Reading an antibody interface with elongation factor P

The target is elongation factor P, a bacterial protein that helps ribosomes translate runs of proline. The site is a surface of strands and adjoining loops that mixes nonpolar and charged side chains. The binder is an antibody Fv, with chains VH and VL.

Target sequence: MISVTELRAGIVFEEKGQIYQVLSYEHIKMGRGSANIKVKVKNLLSGATINKSFISGARVNNIDLIKKDLQFLYKDPSARASTELSRMSSGQGLAYFMDPGNFEQVSISLSKLSGHEFLKEGDNFSLSFYNNEPLSLNLPSKIKFKVLETGPSVRGNTATNVFKDAILENGIKTKVPLFIKTGDSISIDTKTGAYTEKA

Starting design: VH: QITLKESGPTLVKPTQTLTLTCTVSGFSLTYYYIHWIRQPPGKALEWLGVILLKGTKLYNAAFMSRLTITKDNSKNQVVLTMNNMDPVDTATYYCARSITQTTPLSYWGQGTLVTVSS VL: DIQMTQSPSSLSASVGDRVTITCKASQDVGNYLAWYQQKPGKAPKLLIYDATTRYTGVPDRFSGSGYGTDFTFTISSLQPEDIATYFCQQYFSIPWTFGQGTKLEIK

Structure prediction before any mutation:
Amino acid sequence: MISVTELRAGIVFEEKGQIYQVLSYEHIKMGRGSANIKVKVKNLLSGATINKSFISGARVNNIDLIKKDLQFLYKDPSARASTELSRMSSGQGLAYFMDPGNFEQVSISLSKLSGHEFLKEGDNFSLSFYNNEPLSLNLPSKIKFKVLETGPSVRGNTATNVFKDAILENGIKTKVPLFIKTGDSISIDTKTGAYTEKA
Amino acid sequence: QITLKESGPTLVKPTQTLTLTCTVSGFSLTYYYIHWIRQPPGKALEWLGVILLKGTKLYNAAFMSRLTITKDNSKNQVVLTMNNMDPVDTATYYCARSITQTTPLSYWGQGTLVTVSS
Amino acid sequence: DIQMTQSPSSLSASVGDRVTITCKASQDVGNYLAWYQQKPGKAPKLLIYDATTRYTGVPDRFSGSGYGTDFTFTISSLQPEDIATYFCQQYFSIPWTFGQGTKLEIK
């Protein structure tokens, strides 16, 4: 338990069965000697970003997440975790990972893994856990991908704002400048999915 | 030029083991999945299985007990082994590639007809 | 397994005609749906993927539509070289499954 006046960006706390990570913090003086604490938080279970207010005497249950590096194996959009018994619908499914230390497989619902489109088979990725439950995929801000398919390379230097379709390793589709060719490596912004630079 | 080519015996006796080799050119098996699909004469295509980039195998449950898919990236080869062949297994066998197991089959081999007969 | 049912099983049309083929999945497959062209004695050729996206190099006369369970493939103006069998395929659930095909002929 910590005082809400101790909240800072990066702190994780539990409240009423929800798990929140602080994104930003503001202390507001009310003019009668009382104060409010406003925080912008991400709900790690739902992925939603919301604002919360607390009276400055309030306390929250701070928690520590366990980070694990797991090797990504593959996705199955039709699969269900044993704890999710509802019928399958499009856009749900499981991602399969392997712990490289003990070779045990872990299946994780795709609905819990914001950014799962950036997973590359065989690479290690950082995941955050609480009570053995996966909460989030911790991606770097940029990831390099090889261009597997794209249109002809034309106008190599003067029309840098003209873009074409490309398919990257792991199946990501993005727009790239016309000078990019099949076989090039490029950096992708993991928040937007956009091309940033040739690597 | 991207190519896939199936090779192996065209005649197999019942109960024997079929071994087919898919040889690829123009791309690296380190970046693409290889699937095996068959087409019995006059019938729909049947998906048999896929081998992923690091050797993970996903099989059609109907064939899983007698099916093995392996690969050798340095030889540009993917091998299908199917035990206990039966005349109903007579089909044209194809290998095909995809980028992931959730993307389509963009390039196919020419196929090889395998006849299972006494 | 997800069953893919195509209609019609065969079709005869004239050059310049609009051709429509349907595919119904027994379960929701979202947009994980492809259309292939297979000419006699040849391997299948990918035309449409993700239900609506033309593959690279595929002429504009080929198009696809639909989502979930009901899908449509259209040739807007039939050409002589379009004689083939056309089939759909879902890649949502293992095993991947194919429609039985629609044989297209020119009158």

Residues are numbered sequentially along each chain, not by an antibody numbering scheme. Every structure and outcome here is computed rather than measured, with each effect found by comparing the scores of predicted interfaces. Each mutant is made from the running best, initially the starting design, and judged against it.

VH I99, in CDR-H3, rests against target L148, I167 and N170. What happens with VH I99->T, which keeps a branched side chain but makes it smaller and polar?

Result: The mutant is far inferior by the score and is set aside. It has no reliable predicted placement on the target, so its contacts cannot be read. Loss of nonpolar contact around target L148 is a plausible cause.

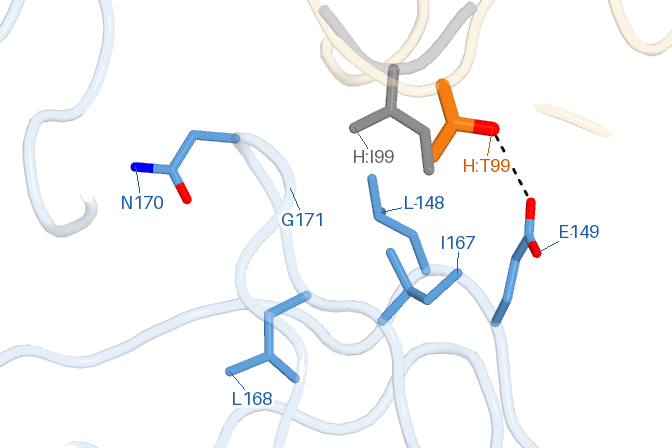
VH I99->T beside target L148, I167 and N170, with the old side chain gray, the new one orange and target residues blue. The close-ups each come from a single predicted structure, whose polar contacts are dashed; a bond that most other predictions lack is treated as absent in the text.

VL F92, in CDR-L3, lays its ring against target loop residues P77 and S78. What does adding a hydroxyl through VL F92->Y do?

Result: By the score this mutant is far inferior, and phenylalanine stays. The complex is too uncertain to interpret. The hydroxyl may be hard to accommodate beside the loop, but no contact shows this.

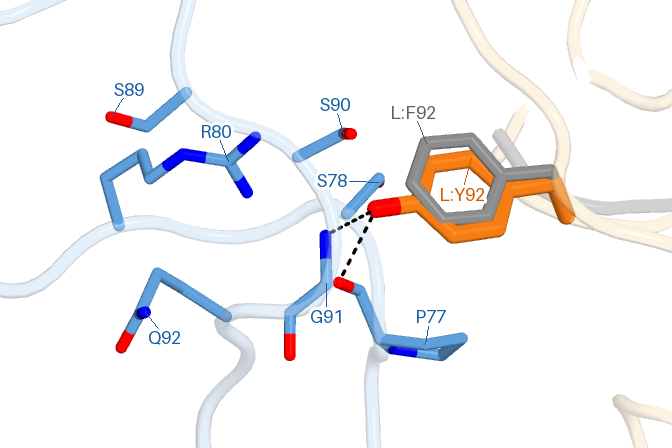
VL F92->Y near target P77, S78, S90 and G91.

VH R97, at the base of CDR-H3, forms a salt bridge with target E149. How does VH R97->P fare?

Result: Proline is inferior by the score, so arginine remains. No dependable binding geometry emerges. Proline cannot pair with a carboxylate and also restricts the backbone, and either could account for the drop.

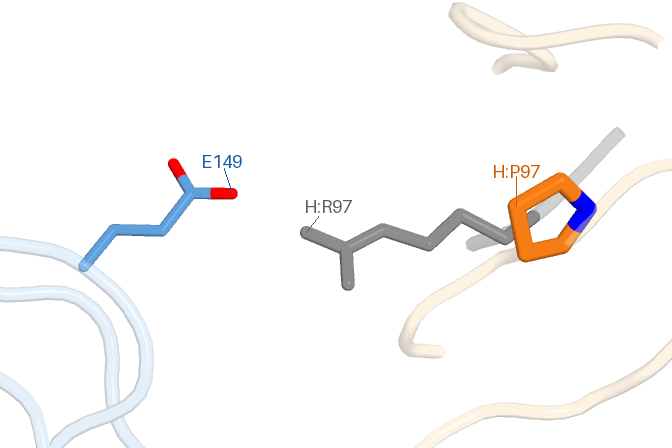
VH R97->P with target E149.

VH K54, in CDR-H2, touches target E121 and G122, and its backbone hydrogen-bonds to that glutamate. What follows when VH K54->L removes the charge?

Result: This mutant is superior by the score and becomes the running best. Leucine keeps the backbone bond and the contact with target G122, though it no longer lies against E121. Lysine makes no salt bridge here, so its charge probably contributes little.

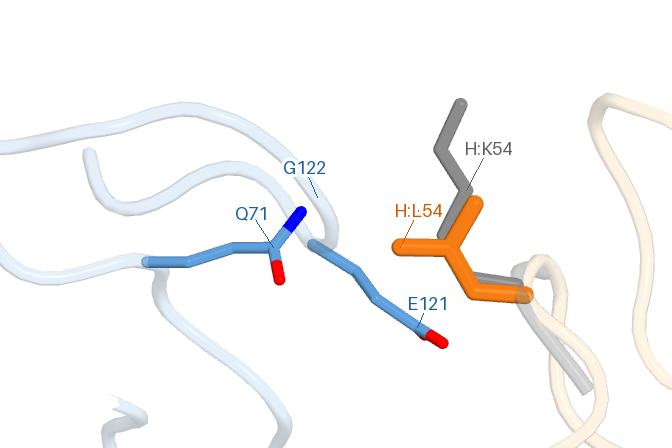
VH K54->L beside target Q71, E121 and G122.

VH L54 now sits against target G122, with its backbone bonded to target E121. How does a small polar side chain compare in VH L54->T?

Result: The two are about level, and leucine stays. Threonine keeps the backbone bond and adds packing and another hydrogen bond to target E121, while VH Q101 gains bonds to target E121 and the L73 backbone. However, VH Y33 loses its packing against target E121, as does VH T102 against target P77. The gains and losses may cancel.

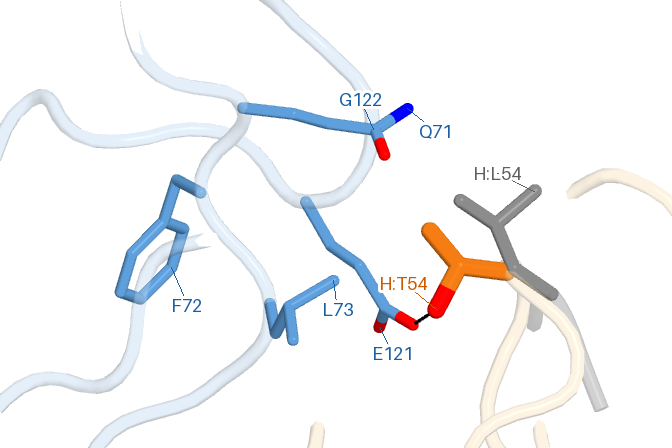
VH L54->T among target L73, E121 and G122.

VH L52, also in CDR-H2, contacts target Y74 and E121. What comes of placing an aromatic ring there with VH L52->F?

Result: The score is essentially unchanged, and the edit is not kept. Phenylalanine meets the same residues, suggesting that the extra bulk fits but finds nothing more to engage.

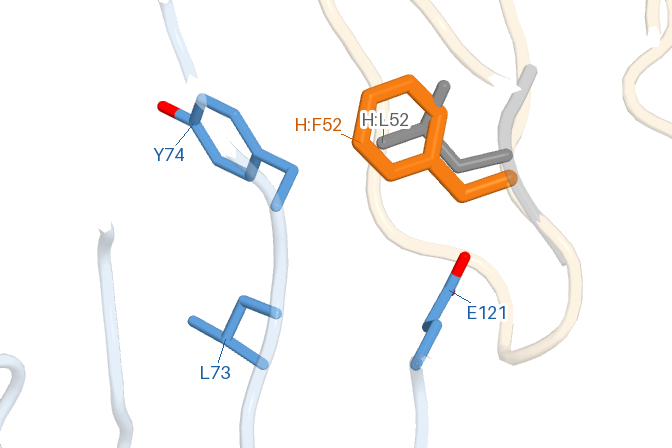
VH L52->F next to target L73, Y74 and E121.

VL F92 still lies against target P77 and S78. What if VL F92->H makes its ring smaller and more polar?

Result: Histidine is comparable by the score, and the running best stands. It only grazes target P77 and G91. VL Y32 also loses contact with target P77, while target E121 loses its packing with VH L52 and its bond to the VH L54 backbone. These losses do not explain the even outcome. Given the tyrosine mutant, length may matter more here than polarity.

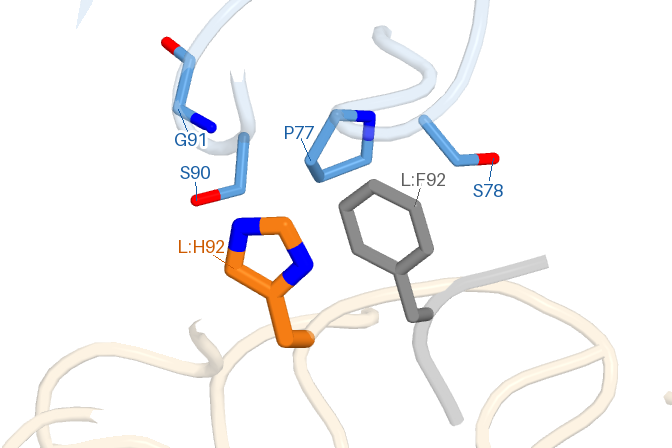
VL F92->H near target P77, S78 and G91.

In the running best, VH I99 leans on target L148 and I167. How does the much smaller serine of VH I99->S compare?

Result: It is inferior by the score and is dropped. The binder shifts, with serine touching target L148 and E149 and hydrogen-bonding to the latter. VH T100 reaches target G171, and VH Q101 exchanges its bond to the target K75 backbone for bonds to E121 and the L73 backbone. The VH R97 salt bridge disappears, along with VH Y33 packing against target E121. Both polar replacements at VH 99 fall short, which suggests that the position needs nonpolar bulk.

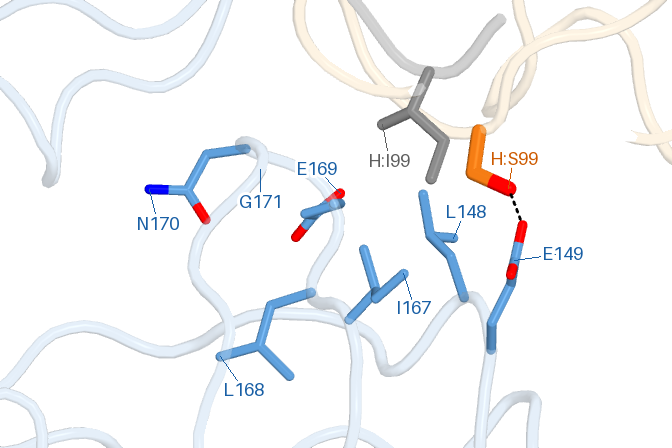
VH I99->S beside target L148, E149 and I167.

VH L53, in CDR-H2, meets target E121 through packing and a backbone hydrogen bond. What does a positive charge do here, in VH L53->K?

Result: The mutant is far superior by the score and becomes the running best. Lysine still lies against target E121, but its hydrogen bond goes to the backbone of target E169. Its long, amine-tipped side chain probably helps by reaching an acceptor that leucine cannot use, in suitably acidic surroundings. The gain comes despite losses: the backbone bonds from VH 53 and 54 to target E121, VH L52 packing with that residue, and VH T56 contact with target Y74.

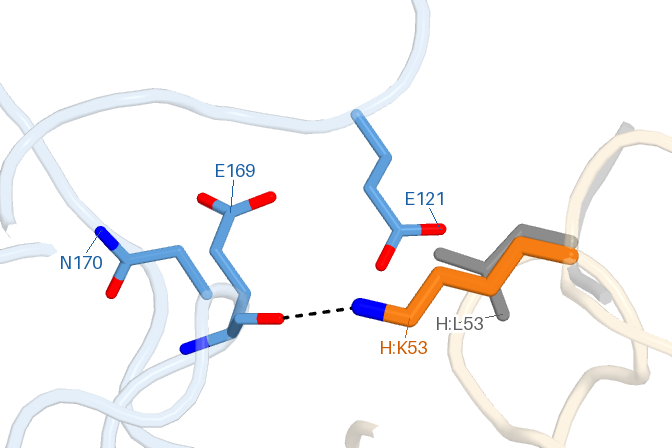
VH L53->K with target E121, E169 and N170.

VH T102, in CDR-H3, touches target P77 and makes a backbone hydrogen bond to target K173. What is the effect of trading its hydroxyl for a methyl in VH T102->V?

Result: The score hardly moves, and threonine is retained. The similarly shaped valine keeps the contact with target P77 without the hydrogen bond, so that bond appears dispensable.

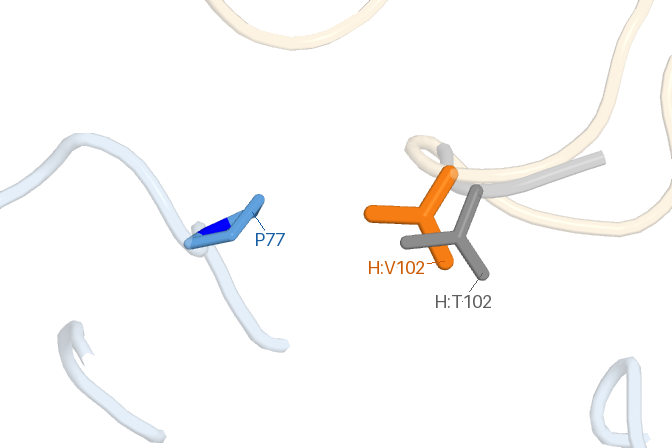
VH T102->V against target P77.

With lysine as its neighbour, VH L54 now nestles against target L73 and G122. How does its isomer fare in VH L54->I?

Result: Isoleucine is inferior by the score and is not adopted. It touches the same residues, and VH Q101 even gains a bond to the target K75 backbone, so the contacts offer no explanation. Branching closer to the backbone may fit less comfortably in this setting.

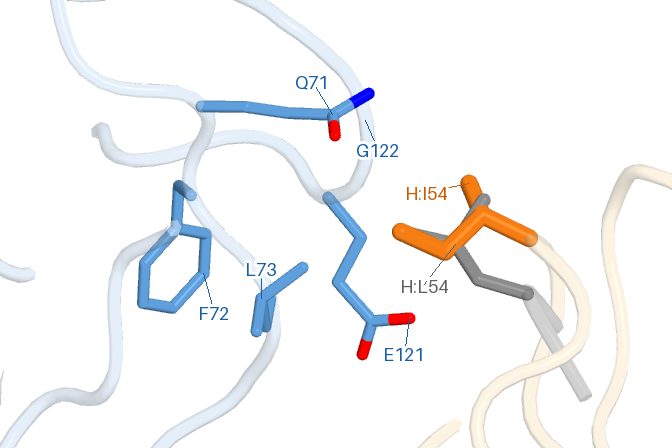
VH L54->I beside target L73, E121 and G122.

What if the same leucine, still against target L73 and G122, is shortened by VH L54->S?

Result: By the score serine is also inferior, and leucine stays. Serine makes no lasting target contact, and VH Y31 loses touch with target E169. It may be too short to reach the surface. Polarity alone is an unlikely cause, since threonine matches leucine, although that comparison precedes VH L53->K.

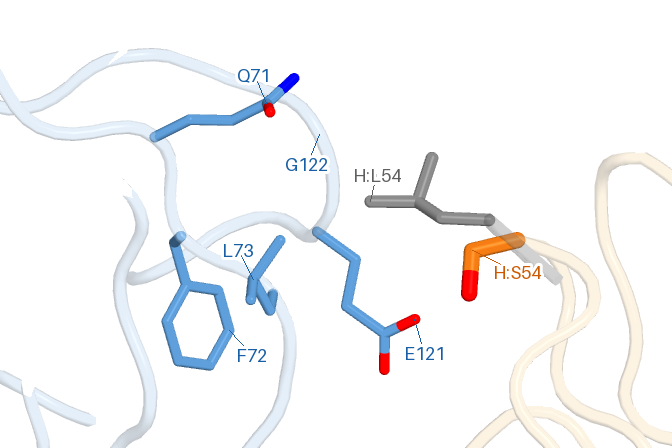
VH L54->S near target L73, E121 and G122.

VH Q101, in CDR-H3, now only brushes target Y74, K75 and D76. What happens when VH Q101->R makes it longer and positively charged?

Result: Arginine is superior by the score and joins the running best. It lies along target D76 and P77 and forms a salt bridge with the aspartate. That pairing probably outweighs the loss of a hydrogen bond between VL S93 and target S78.

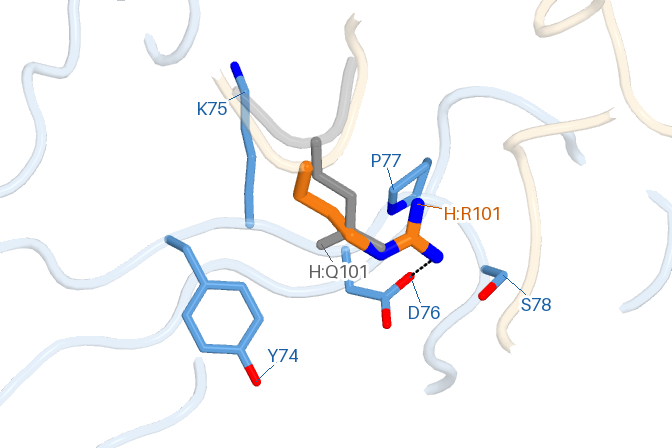
VH Q101->R alongside target Y74, K75, D76 and P77.

VL I94, in CDR-L3, makes glancing contact with target S78. What does trimming a carbon through VL I94->V do?

Result: The mutant is about equal by the score and is not carried forward. Valine skims target S78 just as lightly, so the missing carbon seems to contribute little.

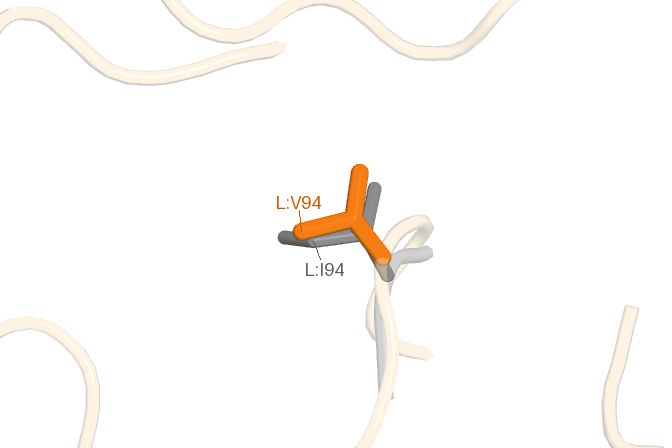
VL I94->V, with no target residue close enough to be drawn.

VL D28, in CDR-L1, has no persistent contact with the target. How does replacing its acid with a nonpolar group, in VL D28->V, play out?

Result: There is no appreciable difference, and aspartate stays. Valine finds no regular partner either, consistent with a position outside the interface.

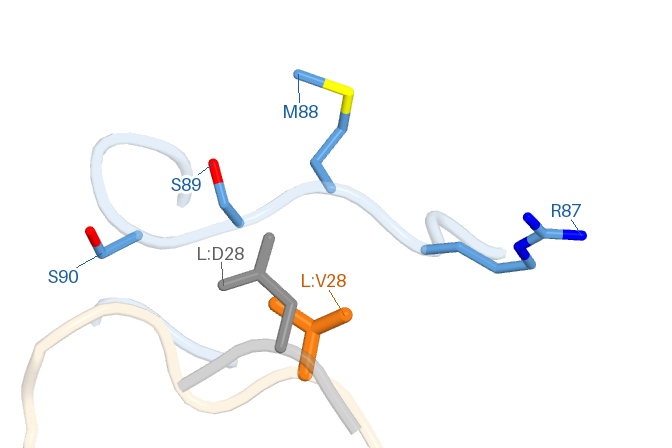
VL D28->V with target R87, M88, S89 and S90.

VL S93, in CDR-L3, is just within reach of target S78. What follows from adding a methyl with VL S93->T?

Result: The score stays about the same, leaving serine in place. Threonine hydrogen-bonds to target S78, but a bond at the rim may do little more than replace one to water.

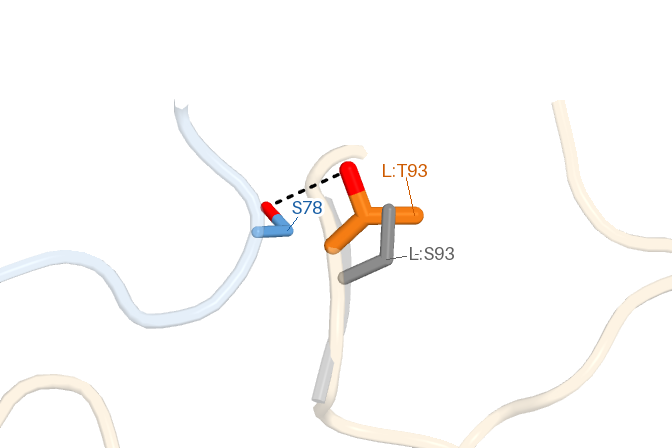
VL S93->T next to target S78.

VL I94 still has only its faint contact with target S78. How does moving its branch point, in VL I94->L, affect the design?

Result: This mutant is on a par with the running best, which is retained. Leucine brushes target D76 and S78, while VL Y49 loses its contact with target K173. Neither change seems to carry much weight.

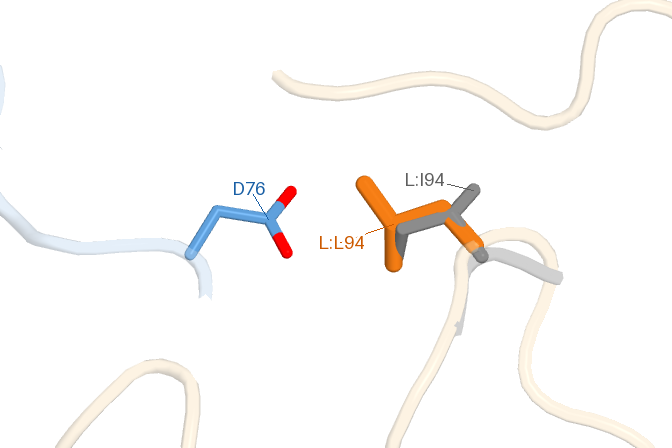
VL I94->L near target D76.

The overall best design carries VH L53->K/K54->L/Q101->R, with VL unchanged. It is far superior to the starting design by the score, and its interface is predicted with confidence.

Final design: VH: QITLKESGPTLVKPTQTLTLTCTVSGFSLTYYYIHWIRQPPGKALEWLGVILKLGTKLYNAAFMSRLTITKDNSKNQVVLTMNNMDPVDTATYYCARSITRTTPLSYWGQGTLVTVSS VL: DIQMTQSPSSLSASVGDRVTITCKASQDVGNYLAWYQQKPGKAPKLLIYDATTRYTGVPDRFSGSGYGTDFTFTISSLQPEDIATYFCQQYFSIPWTFGQGTKLEIK

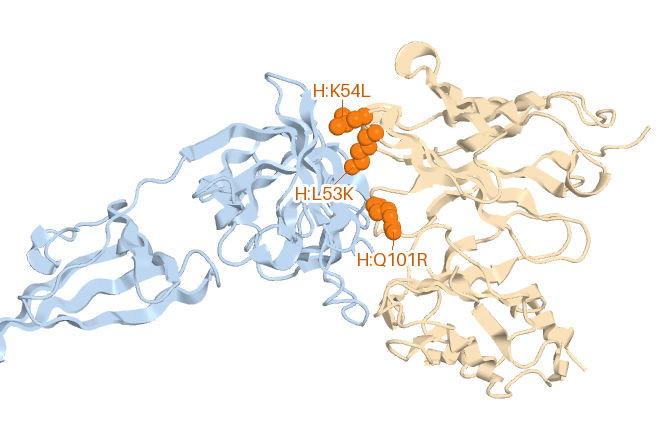
The whole final complex, with the target pale blue, the binder pale orange and the side chains of VH L53->K/K54->L/Q101->R as orange spheres.

Against this target, the predictions favor long, positive side chains where each has a definite partner: VH K53 reaching the backbone of target E169, VH R101 pairing with target D76, and VH R97 pairing with target E149. A nearby acid is not enough, as VH 54 does better with leucine than with lysine.

They also favor nonpolar packing, with VH I99 against target L148, VH L54 against target L73 and G122, and VL F92 against target P77 and S78, where histidine is tolerated. Around these, VH Y31 and Y32 cover target L148, VH Y33 bonds to target E121, VH L52 and L58 meet target Y74, and VL Y32 meets target P77, though most of these supporting residues are untested.

The predictions argue against small polar residues at VH 99, proline at VH 97, tyrosine at VL 92, and isoleucine or serine at VH 54. They are largely indifferent to the edits tried at VH 52 and 102 and at VL 28, 93 and 94, and an extra hydrogen bond does not by itself mean stronger predicted binding.